The target is a C1q domain-containing protein from Mytilus.

Target sequence: MSGKLCRLIIIYMSVHLSFATLEDLETRMESKFHHLERLLEKQNERIQRQDEEITQLKNDLANNQKSDLHKEREIAILKELLSKLSRQCTRRNSDNNNVAGNNIAETEKYKRLLVGSIVPTEVQSPRTTAFYAYMSHIDASPGKGHTLKFDVIKTNINGGYNPFSGIFTVPVDGVYVFTFSLRLYSGVYGAYEIIKNAEVEGAAIGIIEGSNTQLQVTETIVFSANKGDIVYVRTHPTLTHTGGVWTNEHGRSMFAGWQI

Starting nanobody, numbered sequentially along the chain: EVQLQESGGGLVQAGGSLRLSCAASGSISSISNMGWYRQAPGKQREVVAVINKDGRASYVDSVKGRFTISRDNAKNTVYLQMNSLKPEDTAVYYCNVELSTYGFSFEWGKGTLVTVSS

Co-folded model of the target and the binder:
Amino acid sequence: MSGKLCRLIIIYMSVHLSFATLEDLETRMESKFHHLERLLEKQNERIQRQDEEITQLKNDLANNQKSDLHKEREIAILKELLSKLSRQCTRRNSDNNNVAGNNIAETEKYKRLLVGSIVPTEVQSPRTTAFYAYMSHIDASPGKGHTLKFDVIKTNINGGYNPFSGIFTVPVDGVYVFTFSLRLYSGVYGAYEIIKNAEVEGAAIGIIEGSNTQLQVTETIVFSANKGDIVYVRTHPTLTHTGGVWTNEHGRSMFAGWQI
Amino acid sequence: EVQLQESGGGLVQAGGSLRLSCAASGSISSISNMGWYRQAPGKQREVVAVINKDGRASYVDSVKGRFTISRDNAKNTVYLQMNSLKPEDTAVYYCNVELSTYGFSFEWGKGTLVTVSS
Repeated sequence: MSGKLCRLIIIYMSVHLSFATLEDLETRMESKFHHLERLLEKQNERIQRQDEEITQLKNDLANNQKSDLHKEREIAILKELLSKLSRQCTRRNSDNNNVAGNNIAETEKYKRLLVGSIVPTEVQSPRTTAFYAYMSHIDASPGKGHTLKFDVIKTNINGGYNPFSGIFTVPVDGVYVFTFSLRLYSGVYGAYEIIKNAEVEGAAIGIIEGSNTQLQVTETIVFSANKGDIVYVRTHPTLTHTGGVWTNEHGRSMFAGWQI
Repeated sequence: EVQLQESGGGLVQAGGSLRLSCAASGSISSISNMGWYRQAPGKQREVVAVINKDGRASYVDSVKGRFTISRDNAKNTVYLQMNSLKPEDTAVYYCNVELSTYGFSFEWGKGTLVTVSS
């Protein structure tokens, strides 16, 4: 009889302690849930700000492209005007050939002054396609099949190279030279490929042993490409590799190409 | 002549934290990349984390989210905050600096032992 009463008291206290423990767990879980909700809200706000910035950058890019097209049209008009003026100067020289030679020298001086004042200091040639980009920071552990991103653009004529994707999209049919150079540090075992669309067009390998050795590995290739072809540099998709890709002002990892 | 001194190593239980420091001293004109490497017994020295002079960092996958590299350019010092340490992180940790002036040299610290007990 007393053993049954002791069991009931123990069960009652155990149930009461279990309720207190569950209530404490519930309170802690609710607090964590509210914390996660606030973090999600902050991340959504950040995403919205990033989306707004992307939209603004797209608009700025479109405006820059419109401005470039306008400048190309202005250059064409100025070239036409210069041609007309040069022809007028030639006609005046012909009409005044019986005059002293000083008139010829003065005409050439005048033509030089006109060319100097009419020709803009920045003359663009839209027929030249070229790009050159390099890495701003070390990639300590690139994965398999990883597209290398050369995020600092130094040259991007005709706009084929995208620094965010690391992909060059061929803007004009032609024959192109592509080259990449990667700075590798001791302990690297890496295989790298240059890809056109889905095909491997070139490859380089770096196996660097020792504790204080660095080397540049370079691959240069030449091929015919069509508008819309994509070209990029990647780590080998299936070979295991170690180490990373180094870069700084003393040895930049880079990707470049140009039309012949 | 440049000398590197690591500090902050020691023994810690799994899940613990350590902060490593490496100060560069001597005839220093400028430092480009700085980094932390580690070497476990019988293994090759491997990169852990690197940071450029603008403060952009890169990590090996095994430490991403747990380790944070930082630098103080005024003090020529690089730091490694190591959180959520695992027994697999046990190694001698070395700092490395790339000098960006004449002679393009890499200087290594003497190393500091980190032991993570299970």

All structures here are computed, as is every verdict on whether a change strengthens, weakens or preserves binding; nothing was measured.

The first step, R56L+F104T, is likely an improvement. In the binder's CDR2, R56 hydrogen-bonds to target S136 and H137 and forms a salt bridge with D151. Leucine gives up these polar contacts and keeps only the packing against H137. In CDR3, T104 merely grazes target H250, where the phenylalanine rested, while binder S100 now lies against it. The contacts alone do not explain the gain or assign it to either change. Both go into the current lead.

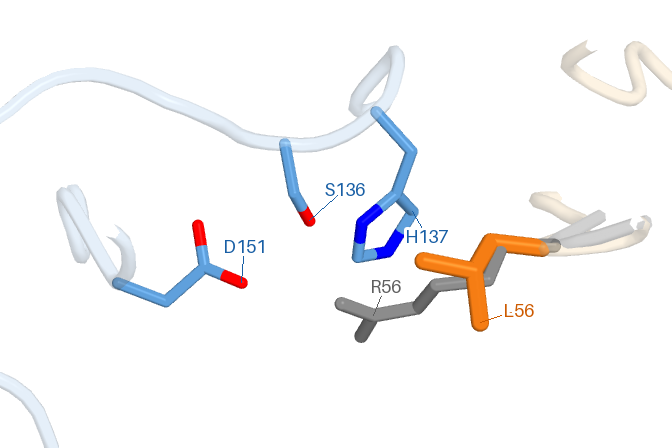
R56L beside target S136, H137 and D151, with the old side chain gray, the new one orange and target residues blue. In every panel, a dashed line is a polar contact in that particular model; the text goes by what most predictions agree on, which may be fewer bonds.

The L56E+S58N+F106L variant has been compared with the current lead, and its predicted binding is far worse. It cannot be placed reliably on the target, so only the old contacts offer clues. Binder L56 leans on target H137, S58 hydrogen-bonds to the backbone of I138 and A140, and F106 in CDR3 covers Y185, Q214 and W246. Any of these could be disturbed, and the changes are dropped.

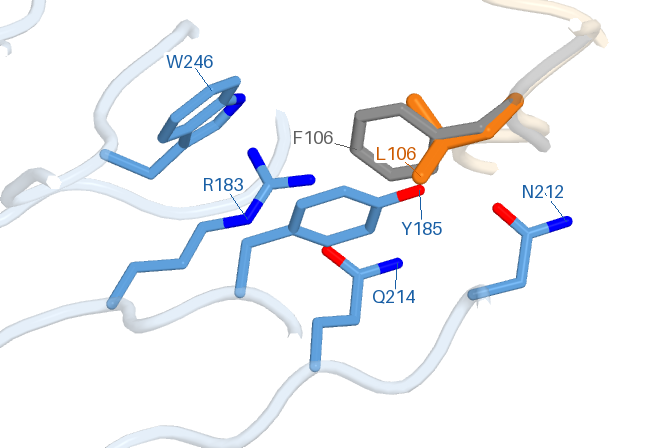
F106L near target R183, Y185, N212, Q214 and W246, with the variant laid onto the earlier pose.

For the S32D variant, the predicted affinity improves. This CDR1 residue keeps its hydrogen bond to target N248 and now packs against it as well. Farther off, binder F106 and W108 gain hydrogen bonds to target N212 and S211. Aspartate is a good acceptor for an asparagine amide, and the closer fit seems to outweigh the like charge of target E249 nearby. D32 is carried forward.

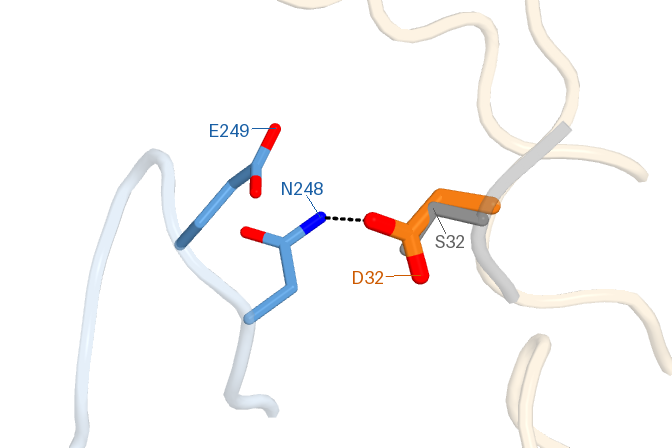
S32D with target N248 and E249.

Introduced into the binder, V50F+G103P gives a higher predicted affinity. In CDR2, V50 reaches only target I138 in the current lead, whereas phenylalanine spans I138 and W246, plausibly filling a hydrophobic patch more completely. Binder Y37 and N96 also gain contacts around target Y185 and S186, although F106 loses its bond to N212. Position 103 has no lasting contact before or after, but proline may stiffen CDR3, so the ring cannot take sole credit. Both changes are kept.

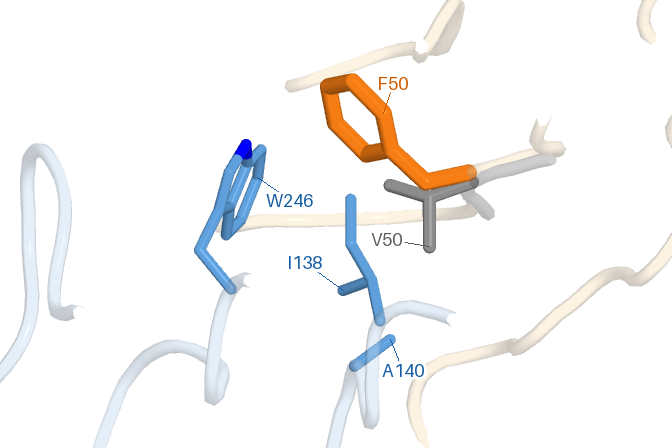
V50F with target I138, A140 and W246.

L56T+S58D+T101G is likely a major setback, and no dependable complex emerges. Binder T101 only brushes target H250, so suspicion falls more on L56, which packs against H137, and on S58. An aspartate at 58 cannot donate a hydrogen bond as serine does, and its charge may sit poorly beside the backbone carbonyls of target I138 and A140. The current lead stands.

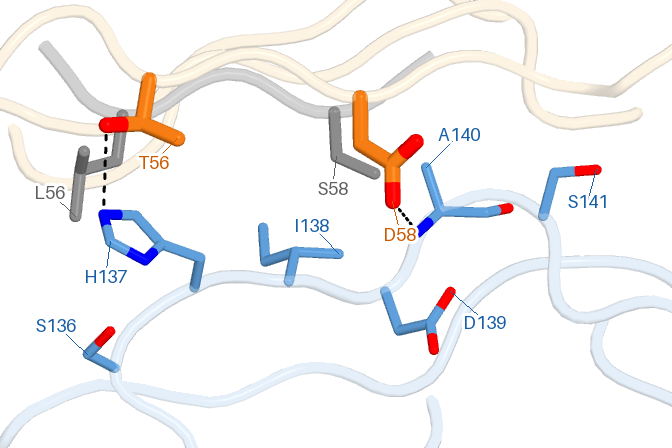
S58D and L56T along the target loop from S136 to S141.

Set against the current lead, F50L+S100Y+Y102F is predicted to bind far worse. Binder L50 touches target I138 and A140 but misses W246, and Y37 and N96 lose their hydrogen bonds to target S186 and Y185. In CDR3, Y100 gains a hydrogen bond to target E249 and packs on E249 and H250, while position 102 stays clear of the target. The new contacts apparently fail to repay the lost ones, and the variant is set aside.

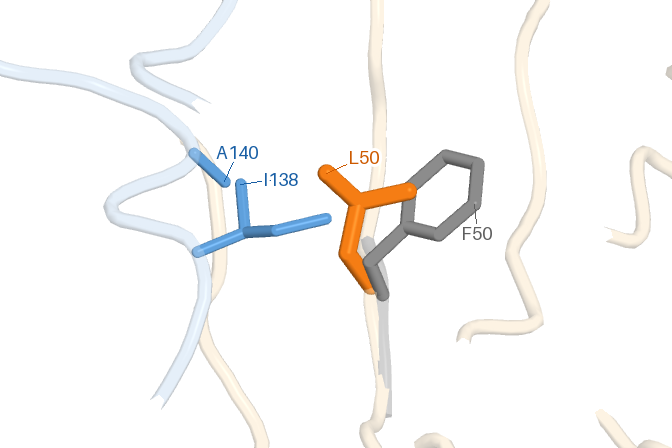
F50L with target I138 and A140, the old binder laid onto the new pose.

With N33W+Y59R, the predicted affinity declines sharply, and the binder's placement becomes uncertain. N33 in CDR1 nestles against target I138 and hydrogen-bonds to the backbone of T247, whereas Y59 in CDR2 only skims A140 and S141. Crowding by the bulky tryptophan is the more natural explanation, though the arginine is not ruled out. Neither is kept.

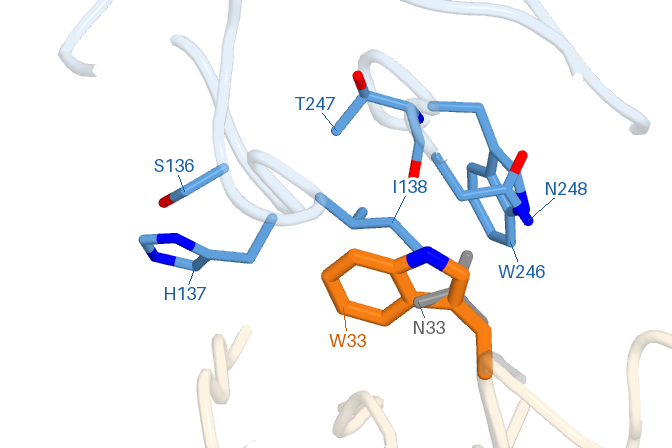
N33W among target S136 to I138 and W246 to N248, with the variant laid onto the earlier pose.

N52Y+N96W+Y102S gives a predicted affinity that is badly compromised, with no trustworthy pose. Binder N52 in CDR2 hydrogen-bonds to the backbone of target S136, and N96 in CDR3 to Y185; Y102 has no stable partner. Large rings are unlikely to reproduce the geometry of those short amides and may push the surfaces apart. The current lead is unchanged.

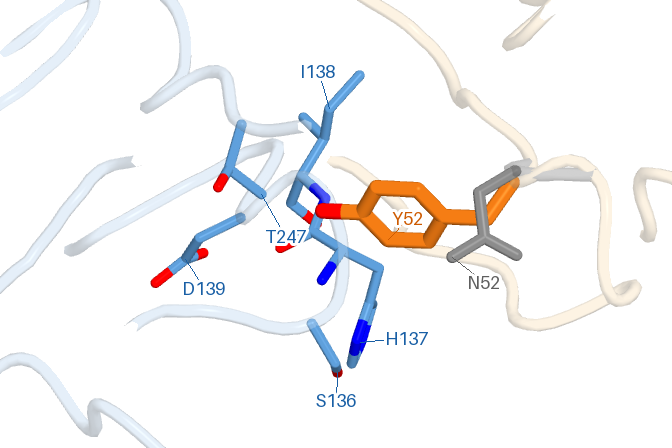
N52Y near target S136 to D139 and T247, with the variant laid onto the earlier pose.

D32Y+S100D+F106M is likely a large step backward, and the model settles on no convincing complex. The changes replace binder D32, the partner of target N248, add an acid at position 100 near the target's E249 and H250, and swap the ring over Y185, Q214 and W246 for a flexible chain. Their effects cannot be separated, and all are discarded.

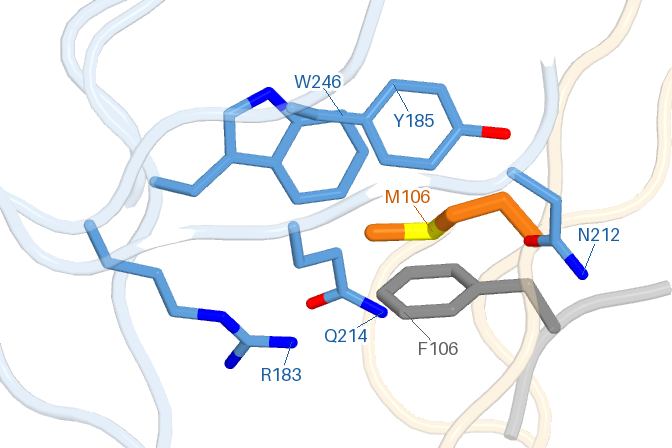
F106M with target R183, Y185, N212, Q214 and W246.

Compared with the current lead, F50I+T101D+Y102K is judged much worse in predicted binding. Binder I50 still touches target I138 and W246, and neither new charge in CDR3 finds a steady partner. As in the F50L variant, binder Y37 and N96 lose their hold around target Y185 and S186. A smaller residue at 50 may seat the binder differently, but the loop changes could also be responsible. F50 stays.

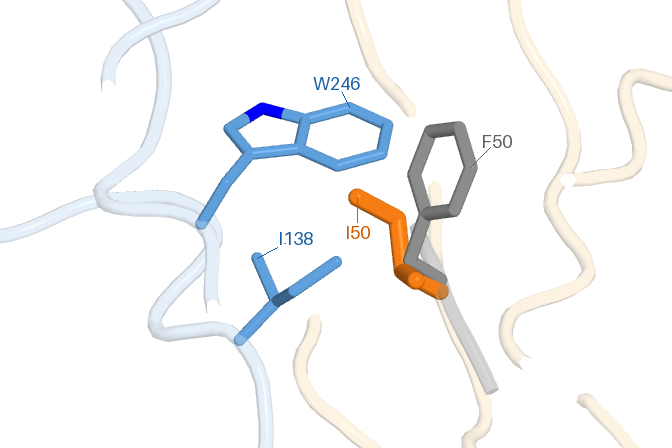
F50I with target I138 and W246.

For D32S+Y102R, the predicted affinity holds roughly steady. Binder S32 keeps the hydrogen bond to target N248, giving up both the extra packing and the like-charge encounter with E249. R102 makes no consistent contact. Since S32D helped on its own, either its advantage is modest here or the arginine offsets its loss. The current lead retains D32 and Y102.

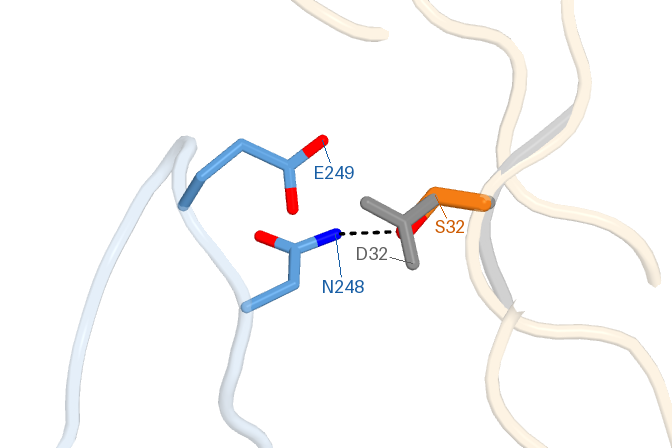
D32S with target N248 and E249, the old binder laid onto the new pose.

Introducing A57Y+Y59E+F106V improves the predicted affinity. In CDR2, A57 scarcely reaches target H137, but tyrosine packs against H35 on a target helix. E59 remains peripheral. Binder V106 lets go of target Q214, keeps Y185 and W246, and regains the backbone hydrogen bond to N212. Binder E98 now packs on target W246 and F50 on A140, while Y37 loses its contacts with Y185 and S186.

Evidently neither those Y37 contacts nor a ring at 106 is indispensable, which cautions against blaming the earlier F106L and F106M results on a lost aromatic. The helix contact may contribute to the gain, but it is not tested alone. All three changes enter the current lead.

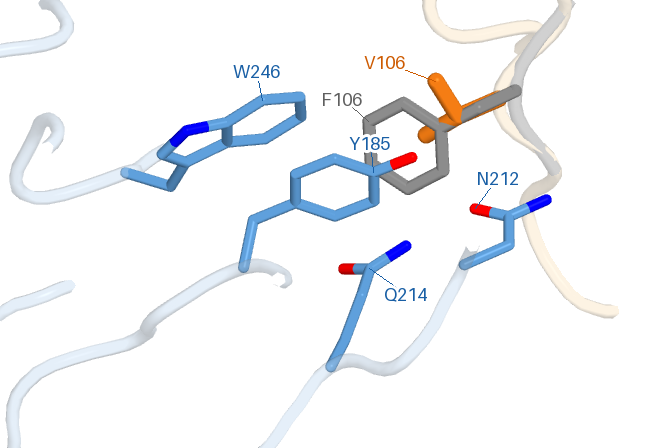
F106V with target Y185, N212, Q214 and W246, the old binder laid onto the new pose.

E98D+S100D is likely a setback. In CDR3, the shorter D98 preserves the salt bridge with target R183, the packing on W246 and the hydrogen bond to N248. D100, however, brings a negative charge close to target E249 with no compensating bond, and binder T104 slips off H250. Repulsion is a reasonable suspect, though shortening the acid at 98 may also strain its contacts. Both changes are left behind.

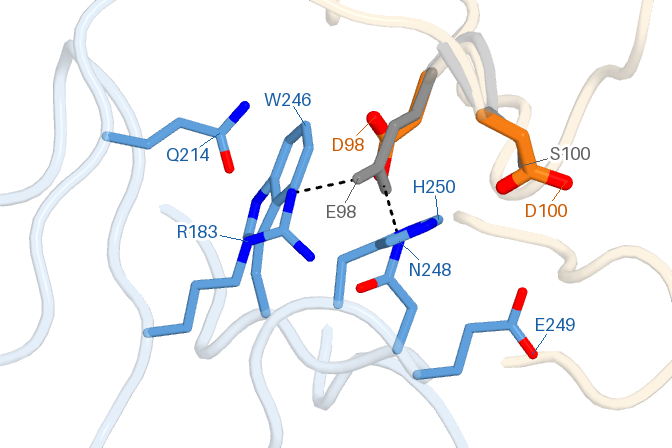
E98D and S100D among target R183, Q214, W246 and N248 to H250, the old binder laid onto the new pose.

Against the current lead, F50R+S58M is predicted to bind far worse. The binder adopts a different pose, with R50 against target G228 and M58 against K227. Arginine puts a charge where phenylalanine covered target I138, A140 and W246, and methionine lacks serine's hydroxyl for bonding to the loop backbone. Together they probably make the original site untenable, and neither is adopted.

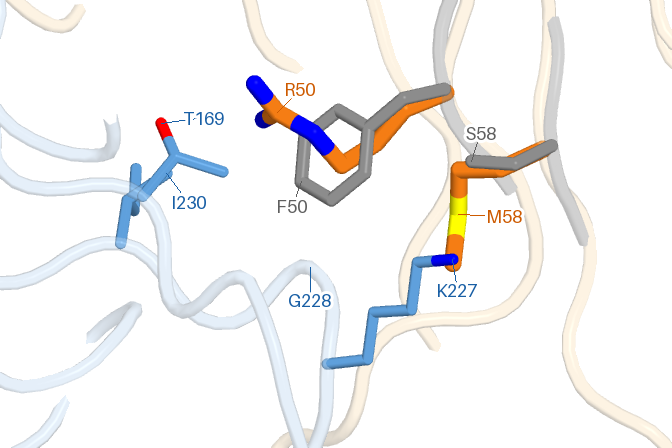
F50R and S58M near target T169, K227, G228 and I230, the old binder laid onto the new pose.

The best design overall carries S32D+V50F+R56L+A57Y+Y59E+G103P+F104T+F106V. It is predicted to bind far better than the starting nanobody, with a confidently modelled interface.

Final sequence: EVQLQESGGGLVQAGGSLRLSCAASGSISSIDNMGWYRQAPGKQREVVAFINKDGLYSEVDSVKGRFTISRDNAKNTVYLQMNSLKPEDTAVYYCNVELSTYPTSVEWGKGTLVTVSS

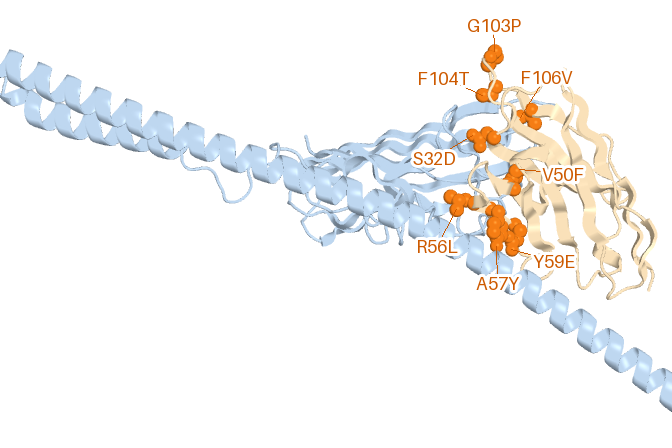
The final complex, with the target pale blue, the binder pale orange and side chains that differ from the start as orange spheres.

For this target, the predictions favor a hydrophobic center: phenylalanine at binder position 50 over target I138, A140 and W246, with V106 and framework W108 against Y185. Around it they favor compact polar residues, with binder N33, N52 and S58 bonding to the backbone of the target's loops and D32 meeting N248. Charges fit where they have partners, as binder E98 does with target R183, K53 with E249 and D54 with K42. Toward the target's helices, binder L56 packs against H35, L39 and K42 as well as the loop residue H137, and Y57 adds a ring against H35.

The predictions argue against replacing binder F50 or S58, putting bulky rings at 33, 52 or 96, making 56 polar, or placing an acid at 100 beside target E249. These warnings all come from combined changes, so they mark likely risks without settling the cost of any single one.